# Side-chain swaps in a nanobody against an actinomycete deaminase

The nanobody covers a patch of helix and neighbouring loops on a deaminase from Actinomycetes, where aromatic and aliphatic side chains lie among acidic ones. Nothing here is measured in a laboratory: the structures are computed, and each effect is judged from the predicted interface.

Target sequence: MRKVVVSQILSLDGRITGPGGDVMVMPFDDGFSDNNAELLRGAGTVLLGRTTFEGFRDYWPDVRDDPDQPELEREISRLNWAVDKVVVSDTLTAEDTEPWSATTRVVPRVQAHEVVRSLREEEGGDVVVFGSHVLWNDLLSHGLVDELHLLFGPGVVGTDGIPAFEDAAPARFRLLDVHRWEGSDLVRLRYAVHPA

Starting nanobody: QVQLVESGGGLVQPGGSLRLSCAASGFTSAIYGMAWFRQAPGKEREGVSWLWIIYGRATYVDSVKDRFTISRHNANNTVYLQMNMLKPEDTAIYYCAAKVGFGKITDESKYNYWGQGTQVTVSS

Modelled complex:
Amino acid sequence: MRKVVVSQILSLDGRITGPGGDVMVMPFDDGFSDNNAELLRGAGTVLLGRTTFEGFRDYWPDVRDDPDQPELEREISRLNWAVDKVVVSDTLTAEDTEPWSATTRVVPRVQAHEVVRSLREEEGGDVVVFGSHVLWNDLLSHGLVDELHLLFGPGVVGTDGIPAFEDAAPARFRLLDVHRWEGSDLVRLRYAVHPA
Amino acid sequence: QVQLVESGGGLVQPGGSLRLSCAASGFTSAIYGMAWFRQAPGKEREGVSWLWIIYGRATYVDSVKDRFTISRHNANNTVYLQMNMLKPEDTAIYYCAAKVGFGKITDESKYNYWGQGTQVTVSS
């Protein structure tokens, strides 16, 4: 059984972006990179929405071979090259997944839940969702998320930011772990979605 | 209203330094990248340096690598270009540009907003 694990950075007041989708309000520091590397090392599949996949595709492929990048960043890039990726999109074509087309499967939205159920039944590393808050909120509401890893940054964005939880029913989760990194203001909270 | 405002251009002797600034304001969409382009007299505009805003990663055209540094101020979407060891061939109008959508960082067609430009002249 593979777990579905969501990793989401957010502000103290629960926002994933500032006004207008501004992501610069979040501290993408060494703690954030350490968390991503940890999850990728254990991942059997990375599951993404279209927007997050496009951001990853546009940035990470070239980092692997850039001698000016720190080793941790180059490792994250190598892990992204190697991992099986599932992208939920009605519009992304196979050609749009270059240079990762050999490891990327595009799945229509109508099939997303069944694909995730199938992945959970397989052997292997976890199914990891990085960001993609529309996708993981949908999965959460259908009982398809096993853990939430919430990385809280030190700031307050305000009511014009995009909330991490959208249209969520009231729910309670069980705290599994709290982690911080030396030199980072991030705090990671790990929650189990299905407490018993 | 979206604005990109360049400053810091001027006349400098070969081997000298200048620091260009680009202040970005009025954006209602996330800025994914910022870049400096330049256009020398009689030439096509060319990319000089690019910055992924989210990741803080910079890249450069080979002719300026190790001489120019693109950076940003964390709090306000201001981007800088520190230009050292300037040469006469660096003489150009320098434009700041911002990318608010996806696409390759070096693809000029993906840059949605442009400043008015600032003149840099390297001459003895």

Numbering runs sequentially along each chain and follows no antibody scheme. Swaps are always in the binder, and each variant is compared with the parent sequence, the best design up to that point.

## T28V and S29A

Both CDR1 residues only graze target G20. With these swaps, the binder is predicted to hold the target less firmly. No reliable pose emerges. Each swap removes a hydroxyl, but such light contacts do not explain the loss.

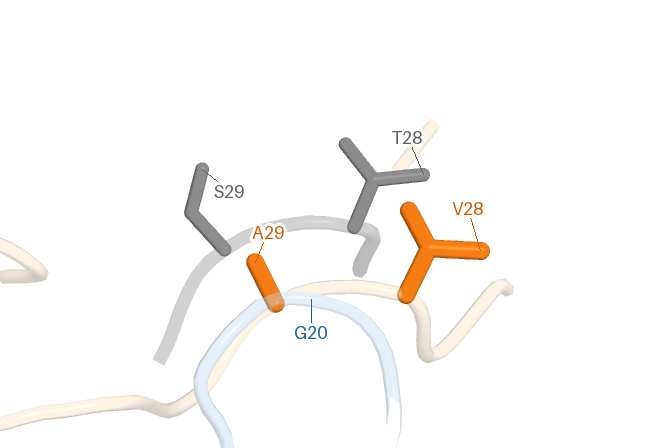
T28V and S29A near target G20, overlaid on the parent pose, with old side chains gray, new ones orange and target residues blue. Only one of the repeated predictions is pictured each time, with dashes for its possible hydrogen bonds; some don't hold up in repeat predictions, and the text doesn't count them.

## Y55T and G103F

Y55 in CDR2 rests against target Y59 and W60, while the backbone of G103 in CDR3 hydrogen-bonds to target D58. The prediction is a much worse binder, with no dependable pose. Threonine may be too short for the aromatic pair, and phenylalanine may crowd the backbone bond.

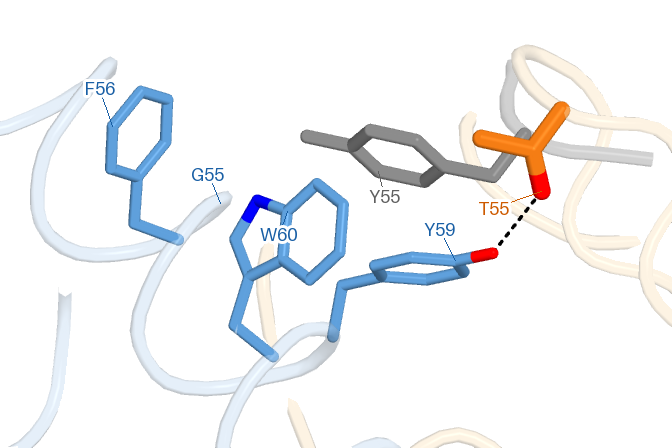
Y55T beside target G55, F56, Y59 and W60.

## I54F, Y55I and G103S

Binder I54 lies against target V23 and F28, Y55 against Y59 and W60, and G103 bonds to D58. With these swaps applied, modelled binding is greatly reduced. The pose is uncertain. The same tyrosine and glycine are lost again, which suggests that at least one matters.

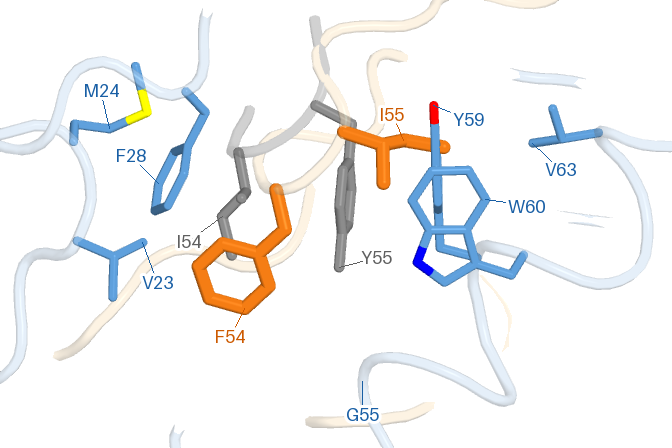
Y55I and I54F on the parent pose, near target V23, F28, Y59 and W60.

## A30T, W52L and Y55W

Binder A30 brushes target G20, G21 and D22; W52 in CDR2 contacts D58 and Y59; and Y55 meets Y59 and W60. The expected effect is that binding gets much weaker. No placement is convincing. Leucine lacks the broad face of an indole, while tryptophan may fit the tyrosine's space poorly.

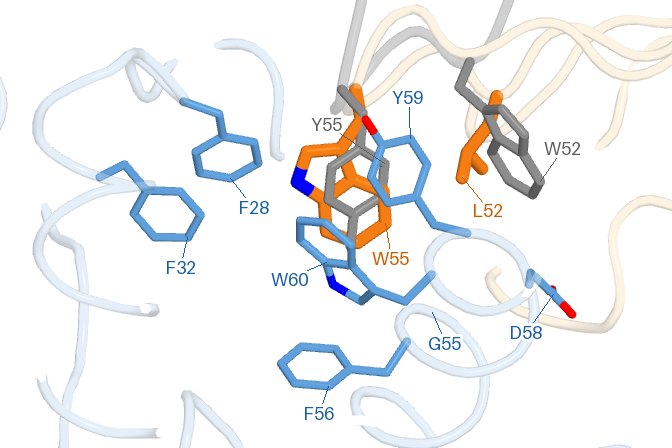
Y55W and W52L near target D58, Y59 and W60.

## W52R and I54W

Binder W52 sits on target D58 and Y59, and I54 on V23 and F28. With these swaps, the binder is predicted to hold the target far less firmly. Its position is unresolved. Arginine could in principle pair with D58, but lost ring packing or added bulk at 54 may outweigh that.

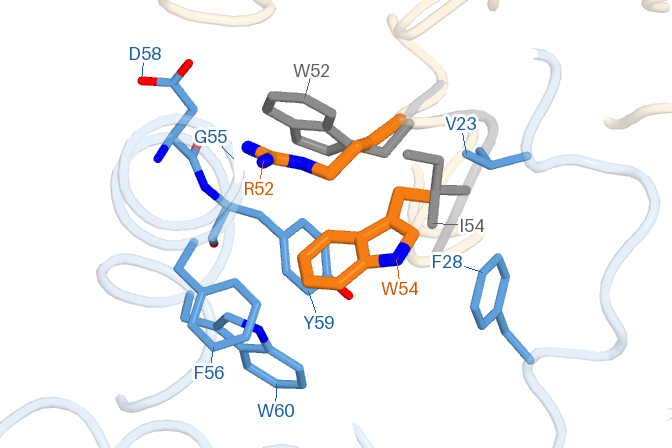
I54W and W52R on the parent pose, near target V23, F28, D58 and Y59.

## T28Y, Y55W and F102R

Binder T28 grazes target G20, Y55 contacts Y59 and W60, and F102 in CDR3 lies across helical T51, E54 and G55. The modelled result is a worse binder, without a trustworthy pose. Two aromatic contacts change together, and either could be responsible.

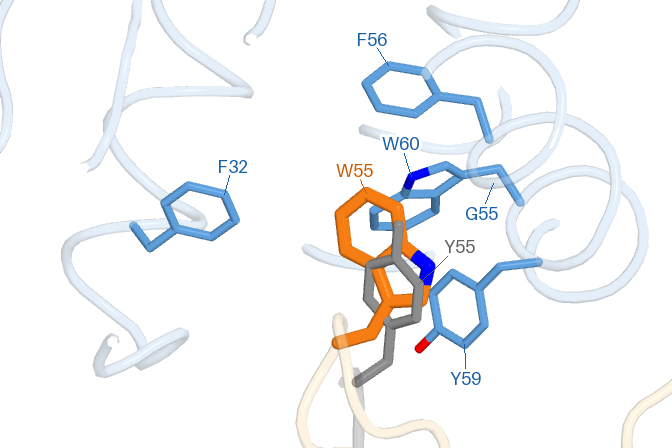
Y55W beside target F56, Y59 and W60.

## A30D, I53V and I54T

Binder A30 skims target G20 to D22, I53 contacts M24, and I54 contacts V23 and F28. With these swaps applied, predicted binding is reduced. No clear pose forms. Aspartate may be repelled by target D22, and both shorter side chains offer less nonpolar surface.

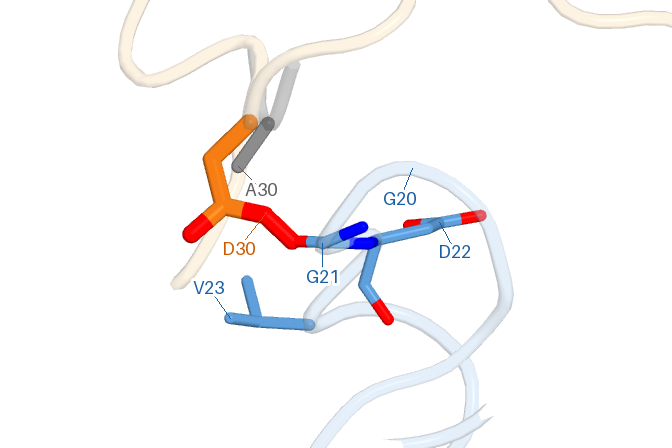
A30D near target G20, G21, D22 and V23.

## S29N and I54R

Binder S29 lightly touches target G20, and I54 rests on V23 and F28. The computed effect is that binding gets stronger, and this variant becomes the parent sequence.

N29 grazes target G20 and G21, while R54 keeps both of isoleucine's partners. Binder Y55 gains a hydrogen bond to target W60, and F102 now also contacts D58. Arginine's long stem can supply nonpolar packing while its tip stays free for polar partners, though neither swap is tested alone.

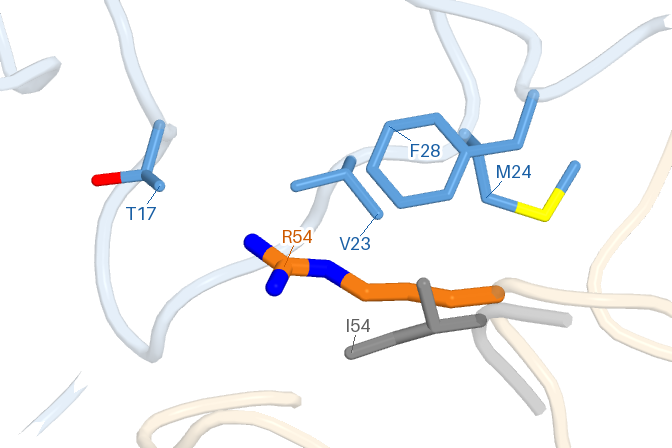
I54R among target T17, V23, M24 and F28.

## A30T and S109E

Binder A30 now shares a backbone hydrogen bond with target G20, whereas S109 in CDR3 makes no lasting contact. With these swaps, the binder is predicted to hold the target more firmly, and both are carried forward.

Neither new residue touches the target consistently, although binder R57 picks up contact with target V63. The benefit may be indirect, as the contacts offer little explanation.

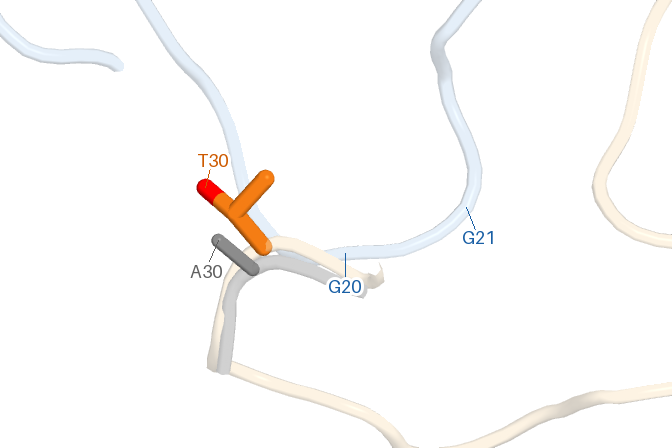
A30T near target G20 and G21.

## R54Y and R57K

Binder R54 contacts target V23 and F28 and hydrogen-bonds to the M26 backbone. Binder R57, also in CDR2, lies along target Y59, V63 and Q69 and forms a salt bridge with D66. The prediction is a much worse binder.

Y54 keeps the packing but not the hydrogen bond, and K57 keeps the bridge but loses V63. Binder Y55 loses its contact with target F28, and a new bridge from binder K104 to target D62 does not compensate. Arginine's flat, hydrogen-bonding tip may offer something that a ring or a simple charge cannot.

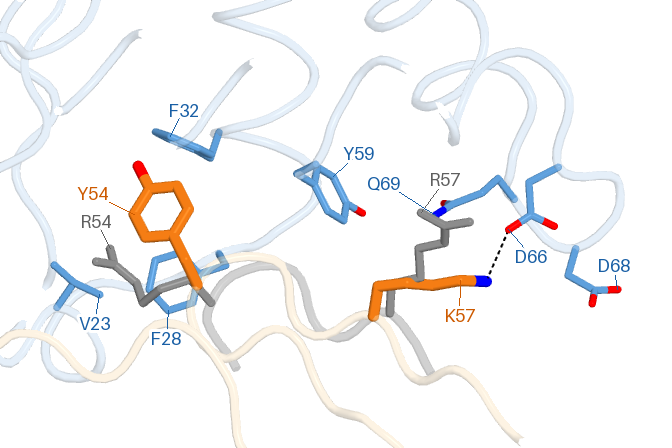
R57K and R54Y near target V23, F28, Y59, D66 and Q69.

## F27L, N29I and Y55L

In CDR1, F27 brushes target P19 and G20, and N29 brushes G20. Binder Y55 contacts target F28, Y59 and W60 and hydrogen-bonds to W60. With these swaps applied, computed binding is sharply reduced.

The pose shifts, both CDR1 positions lose steady contact, and L55 settles on target G55, F56 and Y59. Binder R54 loses its bond to M26, while R57 leaves V63 and trades D66 for E73. Leucine has neither ring nor hydroxyl, so it plausibly fails to anchor CDR2.

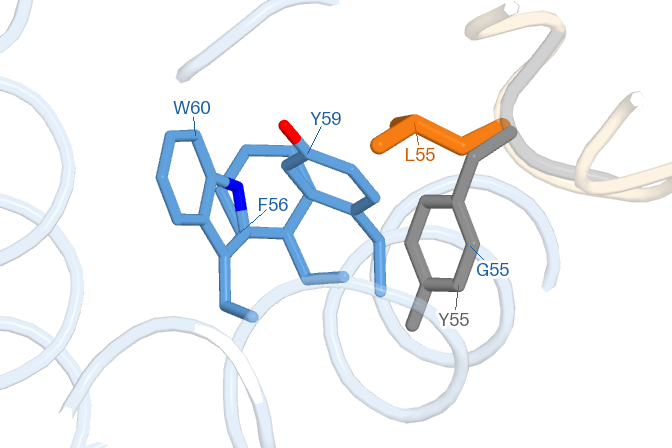
Y55L near target G55, F56, Y59 and W60, with the parent binder overlaid on the new pose.

## I53D and R54Q

Binder I53 now just grazes target V23, while R54 contacts V23 and F28 and bonds to the M26 backbone. The expected effect is that binding gets much weaker. The pose is unreliable. Aspartate puts a charge beside a nonpolar loop, and glutamine may lack arginine's reach.

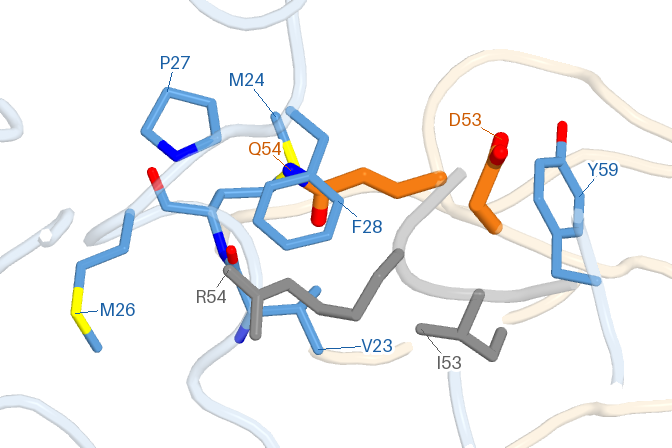
R54Q and I53D on the parent pose, near target V23, M24, M26 and F28.

## R57Y and F102V

Binder R57 bridges to target D66 and contacts Y59, V63 and Q69; F102 covers T51, E54, G55 and D58. With these swaps, the modelled binder holds the target far less firmly. It finds no secure pose. Tyrosine cannot form the salt bridge, and valine probably covers too little of the helix.

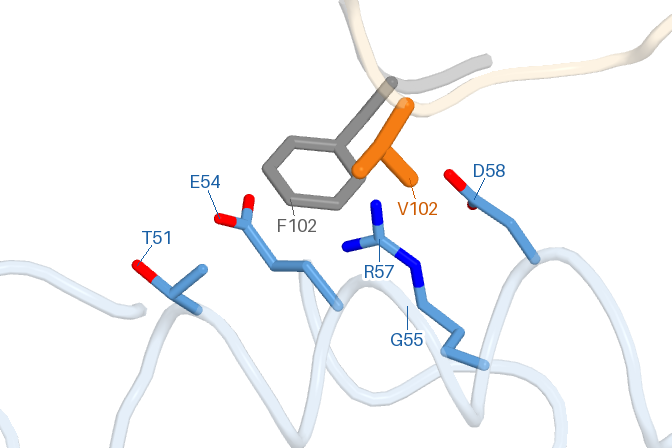
F102V on the parent pose, beside target T51, E54, G55 and D58.

## R57N and F102G

These swaps alter the same two binder residues, the arginine paired with target D66 and the ring over target G55. The prediction is a much worse binder, again with no credible placement. Asparagine is short and neutral, and glycine has no side chain, so both contacts are presumably forfeited.

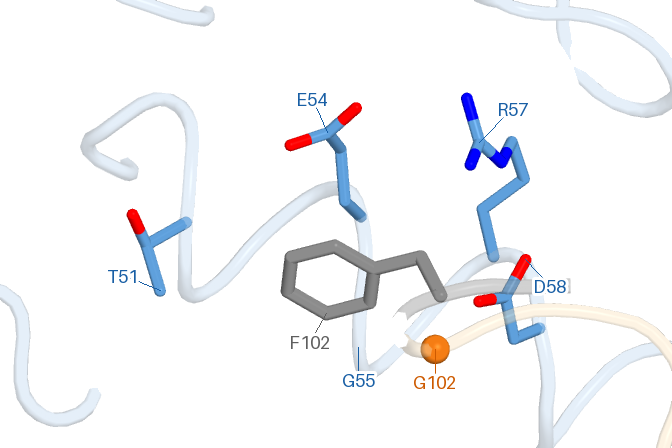
F102G on the parent pose, beside target T51, E54, G55 and D58.

## R57K and G103R

Binder R57 pairs with target D66 and lies on Y59, V63 and Q69, while the G103 backbone bonds to D58. With these swaps applied, predicted binding is reduced.

The binder adopts a different pose, in which K57 retains only target Y59 and R103 contacts and bridges to D62. That new charge pair apparently does not repay the loss of the D66 bridge and the D58 bond.

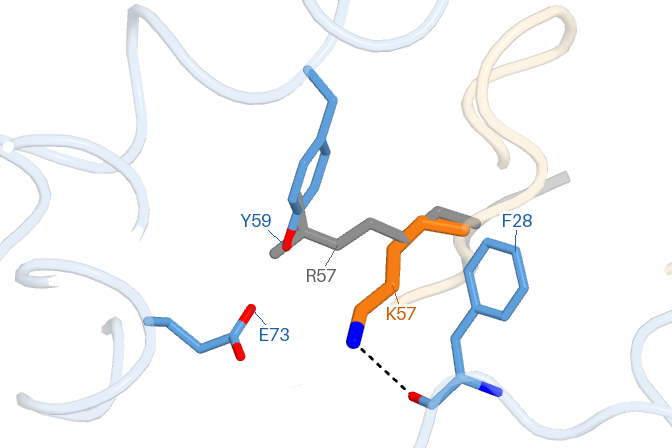
R57K near target F28, Y59 and E73, with the parent binder overlaid on the new pose.

## V100T, G101S and T106E

None of these CDR3 residues makes persistent contact with the target. The computed effect is that binding gets stronger, and all three swaps enter the parent sequence.

The new residues also stay clear of the target, so contacts do not explain the gain. Serine is less flexible than glycine and might steady the loop carrying F102, but no swap is isolated.

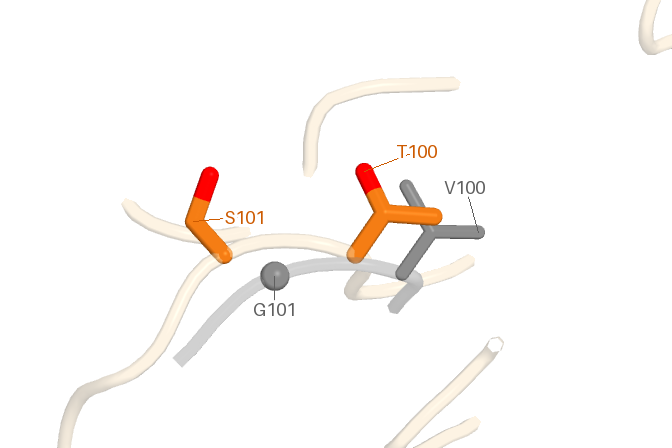
V100T and G101S, with no target residue close enough to be drawn.

## Y55R and F102Y

Binder Y55 contacts target F28, Y59 and W60 and hydrogen-bonds to W60; F102 covers T51, E54, G55 and D58. With these swaps, the binder is predicted to hold the target less firmly.

R55 keeps all three packing partners but loses the hydrogen bond, and Y102 loses D58. Either small change in fit could account for the decline.

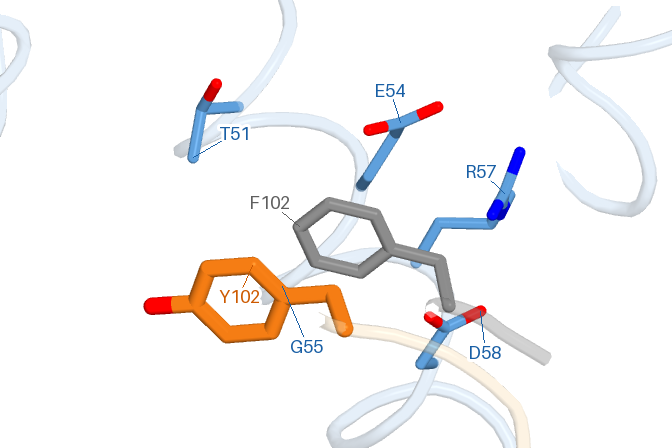
F102Y beside target T51, E54, G55 and D58.

## W52Y, R54I and F102L

Binder W52 rests on target D58 and Y59, R54 now on F28 alone, and F102 on T51, E54, G55 and D58. The modelled result is a much worse binder.

Y52 keeps only target Y59, L102 keeps only T51 and E54, and binder Y55 loses F28. I54 contacts V23 and F28, and binder T30 gains a hydrogen bond to the target G21 backbone. These gains appear insufficient to offset thinner coverage of the helix.

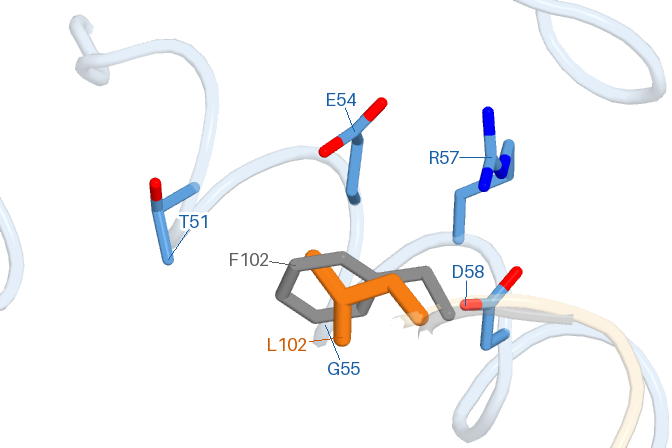
F102L beside target T51, E54, G55 and D58.

## The resulting design and the target's preferences

The best design carries S29N, A30T, I54R, V100T, G101S, T106E and S109E. It is predicted to bind far better than the starting nanobody, with a confidently modelled interface.

Final sequence: QVQLVESGGGLVQPGGSLRLSCAASGFTNTIYGMAWFRQAPGKEREGVSWLWIRYGRATYVDSVKDRFTISRHNANNTVYLQMNMLKPEDTAIYYCAAKTSFGKIEDEEKYNYWGQGTQVTVSS

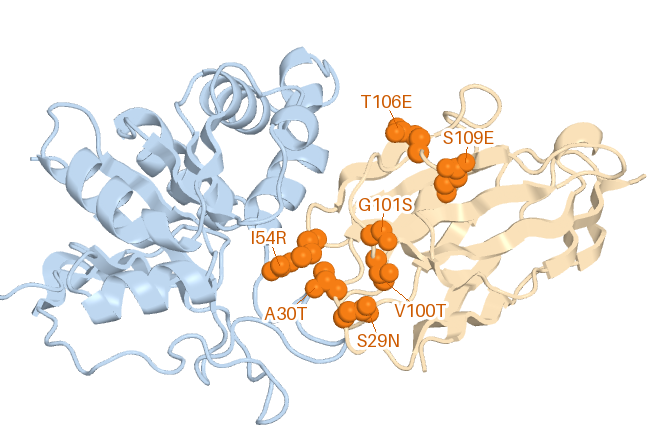
The final complex, with the target pale blue, the binder pale orange and side chains that differ from the start as orange spheres.

The predictions favor an aromatic core on the binder: tryptophan at 52 against target D58 and Y59, tyrosine at 55 against F28, Y59 and W60 with a hydrogen bond to W60, and phenylalanine at 102 across T51, E54, G55 and D58. Around that core they favor arginine at 54 against target F28, arginine at 57 bridging to D66, and glycine at 103 with its backbone bonded to D58. Binder framework residue N77, never varied, adds a hydrogen bond to the target G20 backbone.

Every variant that replaces W52, Y55, R57, F102 or G103 fares worse, although swaps always come in groups and individual blame is uncertain. The predictions argue against shrinking or exchanging the rings, substituting lysine for arginine, adding a side chain at 103, or placing aspartate near the target loop from G20 to M24. They favor keeping the core intact and trying polar residues at its edge and at CDR3 positions that do not touch the target.